# Fitting a minibinder to a DUF1090 protein

An arginine stands out from one helix of the target, a DUF1090 domain-containing protein from Burkholderiales, amid acidic side chains and hydrophobic patches. A three-helix, 68-residue minibinder lies across this site.

Target sequence: MTANFKHILAAGTLGLSLSFAHAADTTPPTTNDGKLTSEQARDLKTESKAEYKARKKVAEAQEGLDVADCKTSNLDSKNERDCKHDAKQMSKESKKEAKQIYKEEKADIKALKE

Starting binder: DPPMSPLQRIALVRAMFAVLAALQPSLSMKQRRAIQGSEIRILKDKTMSLDEALAQFQRDVEEIRRRN

Predicted starting complex, target first:
Amino acid sequence: MTANFKHILAAGTLGLSLSFAHAADTTPPTTNDGKLTSEQARDLKTESKAEYKARKKVAEAQEGLDVADCKTSNLDSKNERDCKHDAKQMSKESKKEAKQIYKEEKADIKALKE
Amino acid sequence: DPPMSPLQRIALVRAMFAVLAALQPSLSMKQRRAIQGSEIRILKDKTMSLDEALAQFQRDVEEIRRRN
């Protein structure tokens, strides 16, 4: 178990190992019988929706950075246009995946609600 | 270790997002696309425990980062 976190450090992401370990330790609370109250379900759904919105905003910000990199990294107009197309497709795919993850989380919350 | 509960799967998603967001400045578009694929595959595997899923994600990220 602990050996896996050493591999994260070896991958050259030293600051990330602490974040990864803390995230792994933050398991959501469970009820006594494994069911969610209505209040717990509402709070988890609010958090999941906020995460979905955050994933979309990150995708849009990354698209902007990728487009800028396309402009500064390519002298050829065709290569620049192809690079921008790829950046926009990546952003679209990231948003689609964010929506899929949100749908999965909503289904999980619904399955646990009393 | 038992398979992830639905609550643990939500925690997993948040952990994977935090890692991906932190790594983004060092990743190419191909690498980001591949890591997102790993997230989805791991999330959909109902047989993994939380620890197994995190370890698999770590291994996938390390392998993808070795690519150029």

All structures and binding effects here are computed, not measured. Each mutant is built on the best design so far and compared with it, and its mutations are kept only where stated. Mutated residues belong to the binder, and the partners they touch belong to the target.

## Asp1→Trp + Val13→Tyr + Asp51→Ile

Val13 rests against target Ile101, while neither aspartate has a steady partner. What these mutations produce is weaker predicted binding. Tyr13 also reaches Glu105, but binder Glu39 loses its salt bridge to Arg55, suggesting that the ring crowds its neighbours.

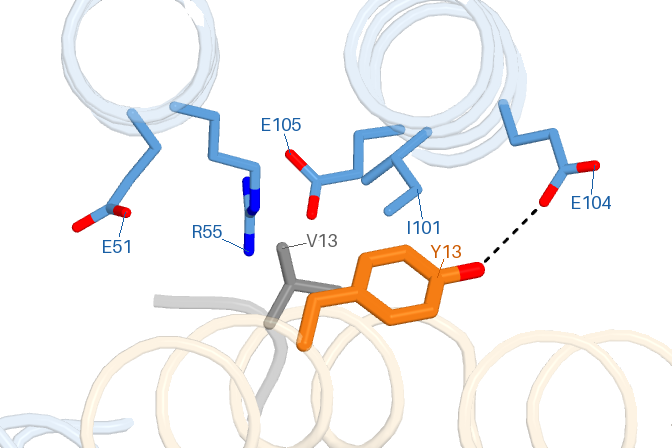
Val13→Tyr, with the old side chain gray, the new one orange, and target residues including Arg55, Ile101 and Glu105 blue. Each close-up shows one of several predicted models, with close polar atoms joined by dashes; some don't hold up in repeat predictions, and the text doesn't count them.

## Val13→Lys + Gln58→Leu

Val13 touches Ile101, and Gln58 grazes target Phe20. With these mutations in place, predicted binding stays about level. Lys13 pairs with Glu105, but salt bridges to Glu51 and Glu104 disappear as the binder shifts, perhaps cancelling the gain.

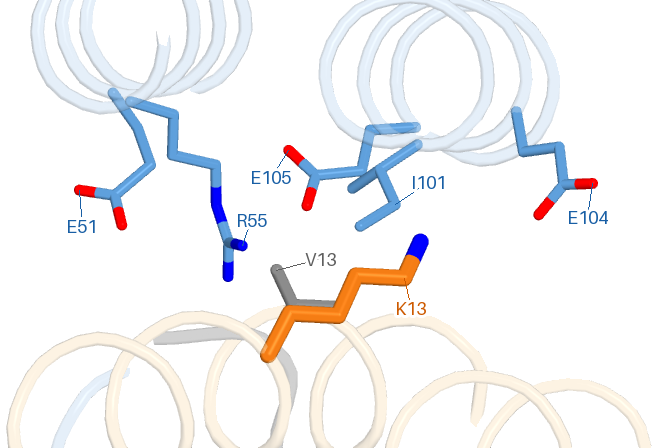
Val13→Lys beside target Ile101, Glu104 and Glu105.

## Pro6→Arg + Ala11→Leu + Val13→Arg

The first helix is altered at Pro6, which touches Asp108 and Leu112, at unengaged Ala11, and at Val13, against Ile101. Its modelled grip is thereby loosened. Arg6 and Arg13 pair with Asp108 and Glu104, but binder Arg9 loses those same bridges, so the added charges may merely compete with it.

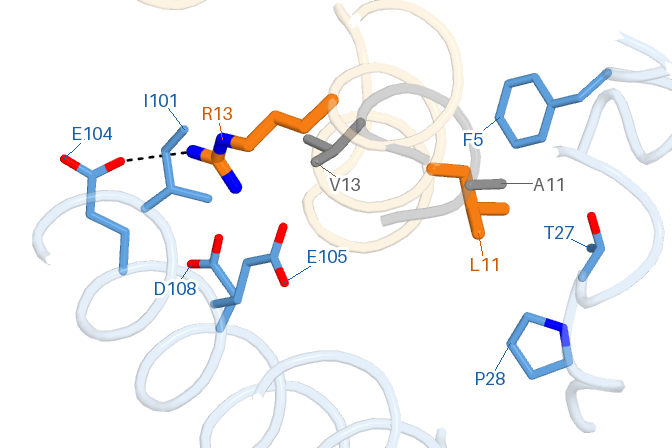
Val13→Arg and Ala11→Leu with target Thr27, Pro28, Ile101 and Glu104.

## Pro6→Ala + Leu23→Asn

Pro6 lies against Asp108 and Leu112, while Leu23 has no lasting contact. What this pair produces is tighter predicted binding, and it becomes the best design so far. Ala6 keeps only Asp108, Asn23 stays free, and the binder shifts so that its Arg14 hydrogen-bonds to Ser48. Other contacts are lost, leaving the gain without a clear explanation.

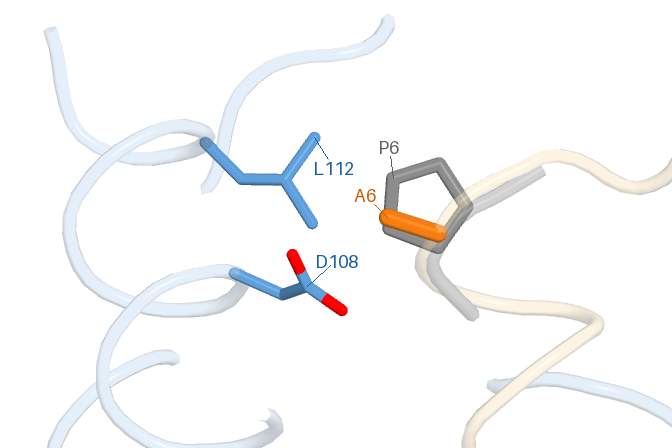
Pro6→Ala beside target Asp108 and Leu112.

## Ile10→Arg + Ala22→Glu + Arg32→Phe

Ile10 touches Glu105 and Ile109, Ala22 is free, and Arg32 pairs with Asp66. With the mutations in place, computed binding is roughly unchanged. Arg10 bridges to Glu51 and Glu105, while Phe32 gives up Asp66 for Val58. These opposite exchanges of charge and hydrophobic contact may balance.

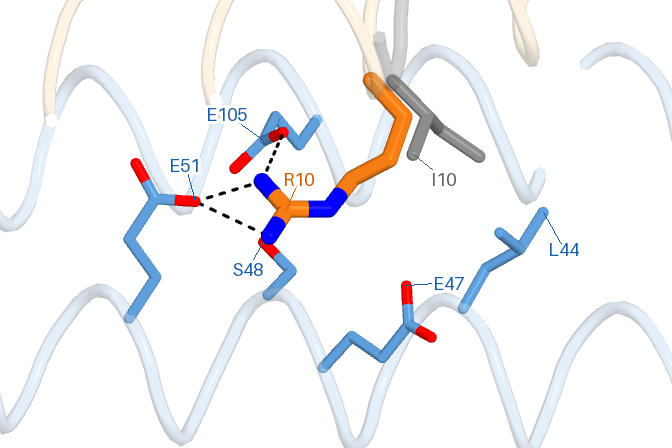
Ile10→Arg near target Glu47, Glu51 and Glu105, with the old binder overlaid on the new pose.

## Arg14→Ser + Gln36→His

The binder is altered at Arg14, which engages Glu47, Ser48 and Glu51, and at Gln36, which hydrogen-bonds to Ser94 and Glu97. Its predicted grip is greatly loosened. His36 keeps those bonds, but Ser14 hardly reaches Glu51. Removing a long cation from this acidic patch is the likelier cause.

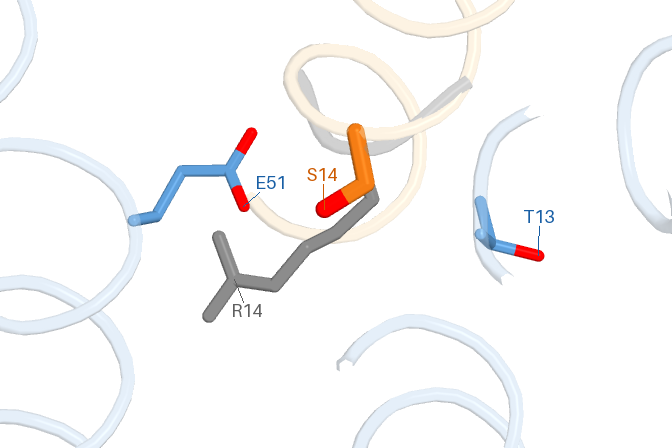
Arg14→Ser near target Glu51, with the old binder overlaid on the new pose.

## Val19→Ser + Arg33→Met

Val19 touches Phe20, and Arg33 lies along Met90 while pairing with Asp86 and Glu93. The mutations produce weaker modelled binding. Ser19 still meets Phe20, and Met33 still meets Met90, but the salt bridges are gone. Either the lost charge or a hydroxyl facing hydrophobic surface could be responsible.

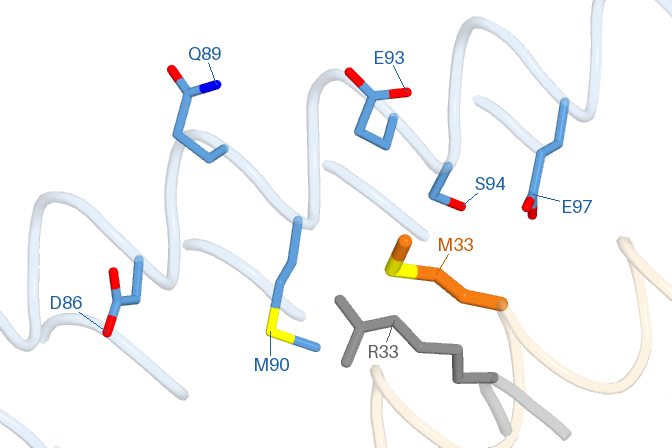
Arg33→Met among target Asp86, Met90 and Glu93.

## Leu7→Met + Gln8→Met + Gln24→Trp

Leu7 nestles against Pro28 and Leu112, Gln8 is free, and Gln24 touches Gln62. With these mutations in place, predicted binding falls steeply. The mutant cannot be placed reliably on the target, so its contacts offer no explanation.

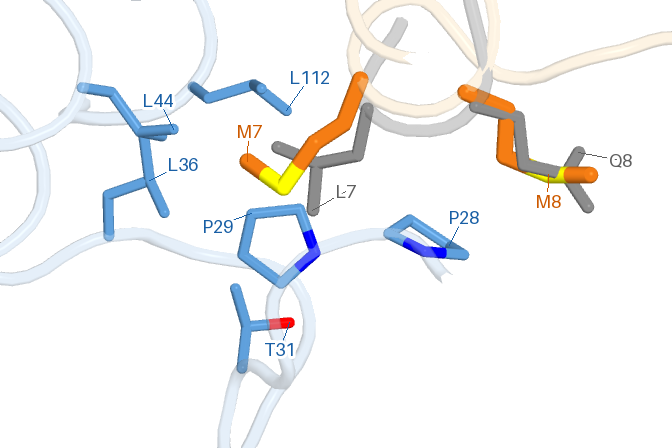
Leu7→Met and Gln8→Met overlaid on the earlier pose, near target Pro28 and Leu112.

## Gln8→Ile + Phe17→Arg

The binder is altered at unengaged Gln8 and at Phe17, whose ring covers Glu51, Ala54, Arg55 and Val58. Its expected grip becomes far looser. No dependable pose emerges, though replacing a hydrophobic ring with a cation beside target Arg55 is plausibly costly.

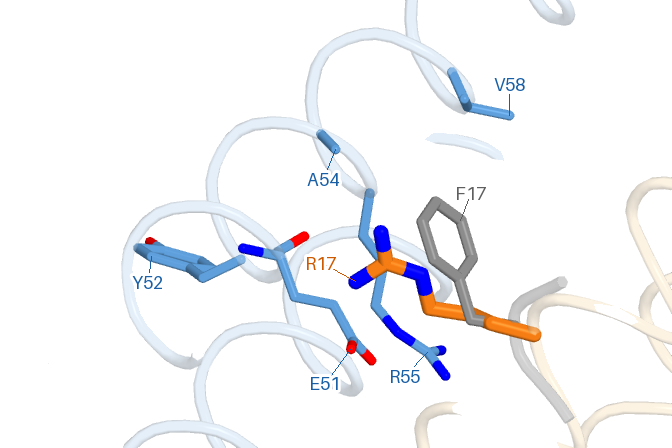
Phe17→Arg overlaid on the earlier pose, near target Ala54, Arg55 and Val58.

## Gln58→Phe + Val61→Leu

On the third helix, Gln58 touches Phe20 and Val61 touches Leu16. What enlarging both produces is much weaker predicted binding. Neither replacement holds a partner, and binder Val19 and Phe57 also leave Phe20. The extra bulk may not fit this hydrophobic patch.

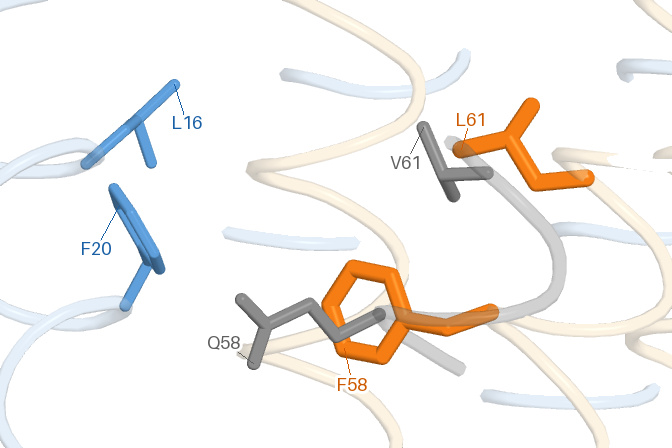
Gln58→Phe and Val61→Leu with target Leu16 and Phe20.

## Leu7→Phe + Gln58→Tyr

Leu7 meets Pro28 and Leu112, and Gln58 meets Phe20. With both rings in place, computed binding drops sharply. Phe7 keeps its partners and adds Thr27, whereas Tyr58 loses contact. This again suggests that position 58 accommodates rings poorly, though neither mutant isolates it.

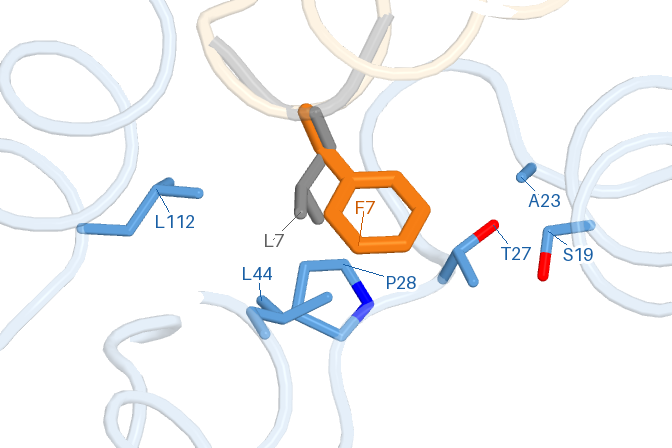
Leu7→Phe near target Thr27, Pro28 and Leu112, with the old binder overlaid on the new pose.

## Phe17→Arg + Glu39→Ile

The binder is altered around target Arg55, which Phe17 covers and Glu39 pairs with. Its predicted grip is severely loosened. Arg17 bridges to Glu51 but sits close to Arg55, and Ile39 has no steady partner. Repulsion has probably replaced attraction at the target arginine.

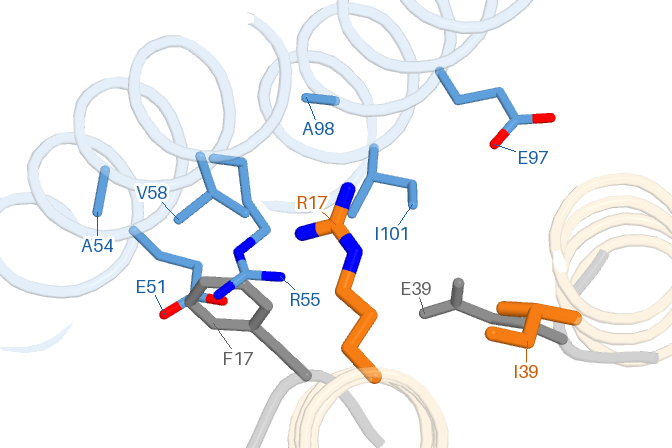
Phe17→Arg and Glu39→Ile around target Glu51, Arg55 and Ile101.

## Arg9→Glu + Arg32→Phe

Arg9 only brushes Asp108 in this design, and Arg32 touches Gln62 and pairs with Asp66. The mutations produce tighter predicted binding, and both are carried forward. Phe32 spreads over Val58, Ala59 and Gln62, and binder Gln24 gains a hydrogen bond to Gln62. Since Glu9 faces a like charge in Asp108, the ring's packing is the likelier benefit, although Phe32 brings no net gain alongside Arg10 and Glu22.

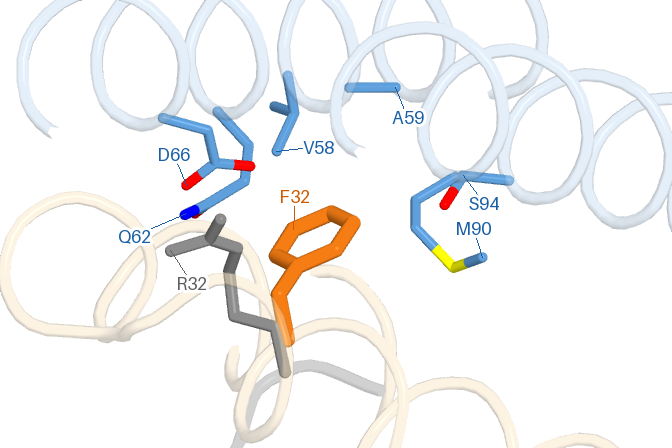
Arg32→Phe among target Val58, Ala59, Gln62 and Asp66.

## Gln24→Asn + Gln36→Tyr

Gln24 touches Val58 and hydrogen-bonds to Gln62, while Gln36 bonds to Ser94. With these mutations in place, modelled binding falls a long way. The binder's position is too uncertain to interpret, so either the shorter amide or the bulky ring could be at fault.

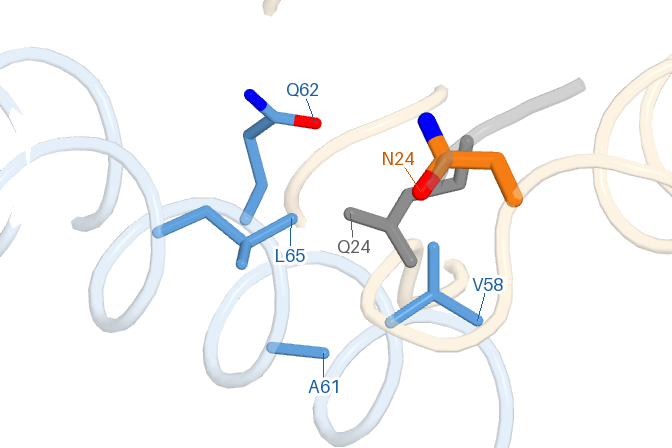
Gln24→Asn overlaid on the earlier pose, near target Val58 and Gln62.

## Glu9→Arg + Gln24→Leu + Leu54→Lys

The binder is altered at Glu9, near Asp108, at Gln24, against Val58 and Gln62, and at Leu54, on Phe20. Its predicted grip is thereby tightened, making this the best design so far. The restored Arg9 bridges to Glu104 and Asp108, and Leu24 keeps Val58. Lys54 lies along Phe20, Ala21 and Ala24 and pairs with Asp25. Better charge matching probably helps, but the binder also shifts, and no single mutation can take the credit.

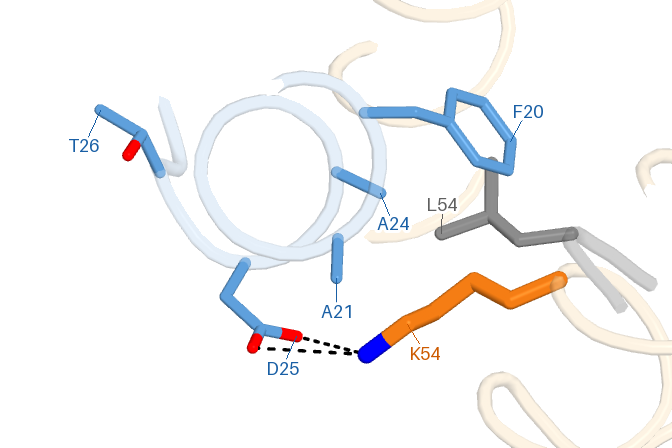
Leu54→Lys beside target Phe20, Ala21, Ala24 and Asp25.

## Leu20→Phe + Ala22→Leu + Glu39→Trp

Binder Leu20 grazes Arg55, Ala22 is free, and Glu39 pairs with Arg55 while touching Ile101. What these mutations produce is far weaker computed binding. Trp39 touches the same partners but cannot form a salt bridge, and the other replacements make little or no contact. Losing the countercharge to Arg55 is a likely cause.

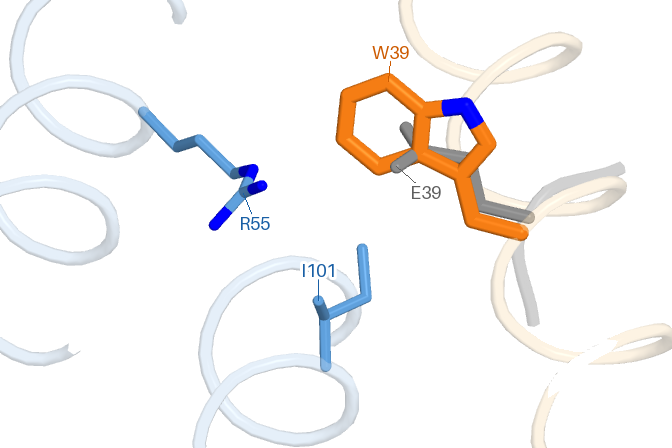
Glu39→Trp beside target Arg55 and Ile101.

## Arg9→Met + Met16→Gln

Arg9 bridges to Glu104 and Asp108, and binder Met16 rests on Phe20. With this pair in place, predicted binding falls sharply. Met9 loses the bridges, and Gln16 sets a polar amide against Phe20. Because an earlier mutant improves even with Glu9, the lost charge may not be the whole reason, and position 16 may share the blame.

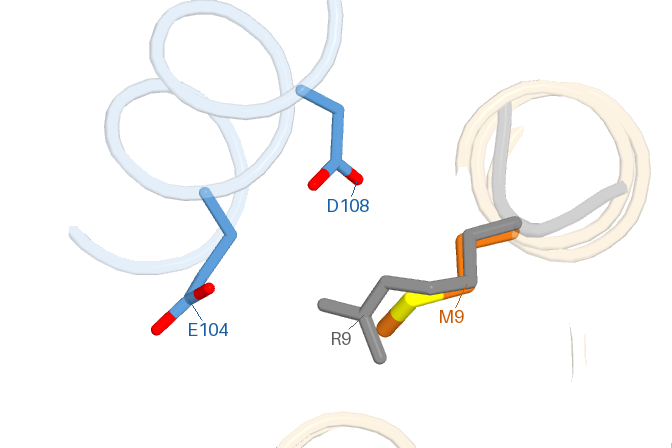
Arg9→Met near target Glu104 and Asp108.

## Phe32→Leu + Gln58→Ser

The binder is altered at Phe32, against Val58 and Gln62, and at Gln58, which touches Phe20 and bonds to the Ser17 backbone. Its modelled grip stays much as it was. Leu32 covers Val58 and Ala59, while Ser58 just skims Phe20. A smaller hydrophobe apparently suffices at 32, and a new hydrogen bond from binder Arg65 to Thr13 may offset the loss at 58.

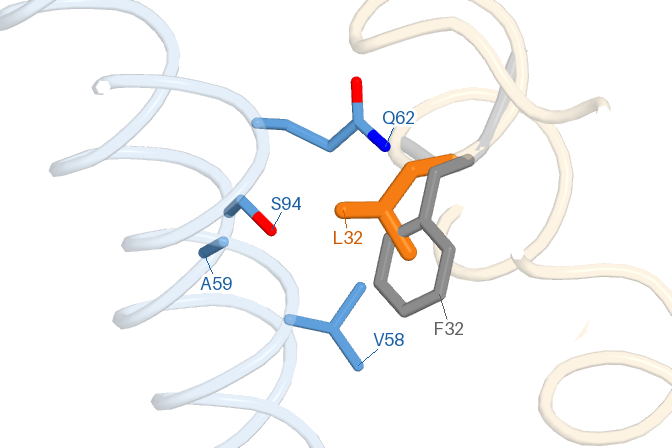
Phe32→Leu beside target Val58, Ala59 and Gln62.

## Ala6→Pro + Phe32→Tyr + Gln36→Arg

Ala6 touches Asp108 and Leu112, Phe32 meets Val58 and Gln62, and Gln36 hydrogen-bonds to Arg55, Ser94 and Glu97. The mutations produce weaker predicted binding. Pro6 leaves Leu112, Tyr32 trades Val58 for Met90, and Arg36 exchanges the hydrogen-bond network for a salt bridge to Glu97. An amide, able both to donate and to accept hydrogen bonds, may suit this spot better.

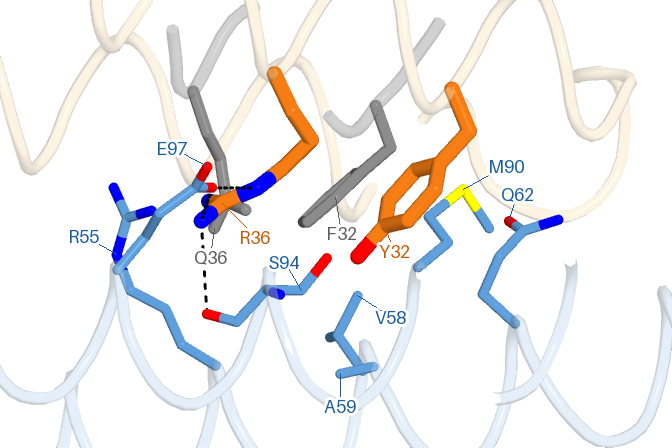
Gln36→Arg and Phe32→Tyr among target Arg55, Val58, Met90, Ser94 and Glu97.

## What the target wants

The best design overall carries Pro6→Ala + Leu23→Asn + Gln24→Leu + Arg32→Phe + Leu54→Lys. It is predicted to bind far better than the start, with a confidently modelled interface.

Final binder: DPPMSALQRIALVRAMFAVLAANLPSLSMKQFRAIQGSEIRILKDKTMSLDEAKAQFQRDVEEIRRRN

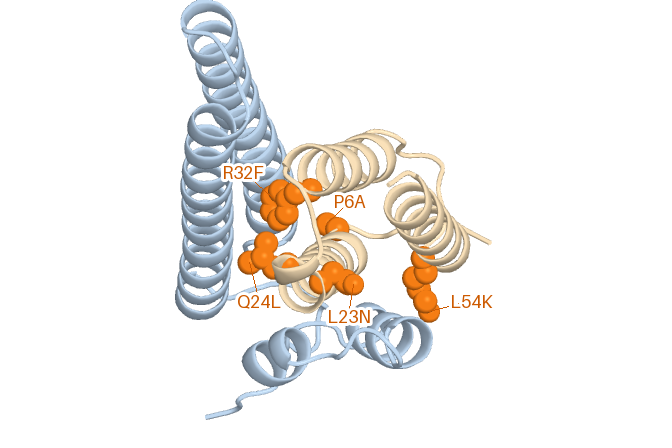
The final complex, with the target pale blue, the binder pale orange, and side chains that differ from the start as orange spheres.

Every mutant combines mutations, so preferences at single positions are inferences. Around target Arg55, the predictions favor a binder with a hydrophobic ring at 17, an acid at 39 and a hydrogen-bonding glutamine at 36. They favor long cations facing the target's acids: Arg14 at Glu47, Arg33 at Glu97, Lys54 at Asp25 and, less consistently, Arg9 at Glu104 and Asp108.

They also favor hydrophobic cover, with binder Leu7 on target Pro28 and Leu112, binder Met16 and Val19 on target Phe20, and Leu24 plus phenylalanine or leucine at 32 on target Val58. They disfavor a cation at binder position 17, a short side chain at 14, loss of the acid at 39 and aromatic rings at 58, and they show no benefit from enlarging Val13.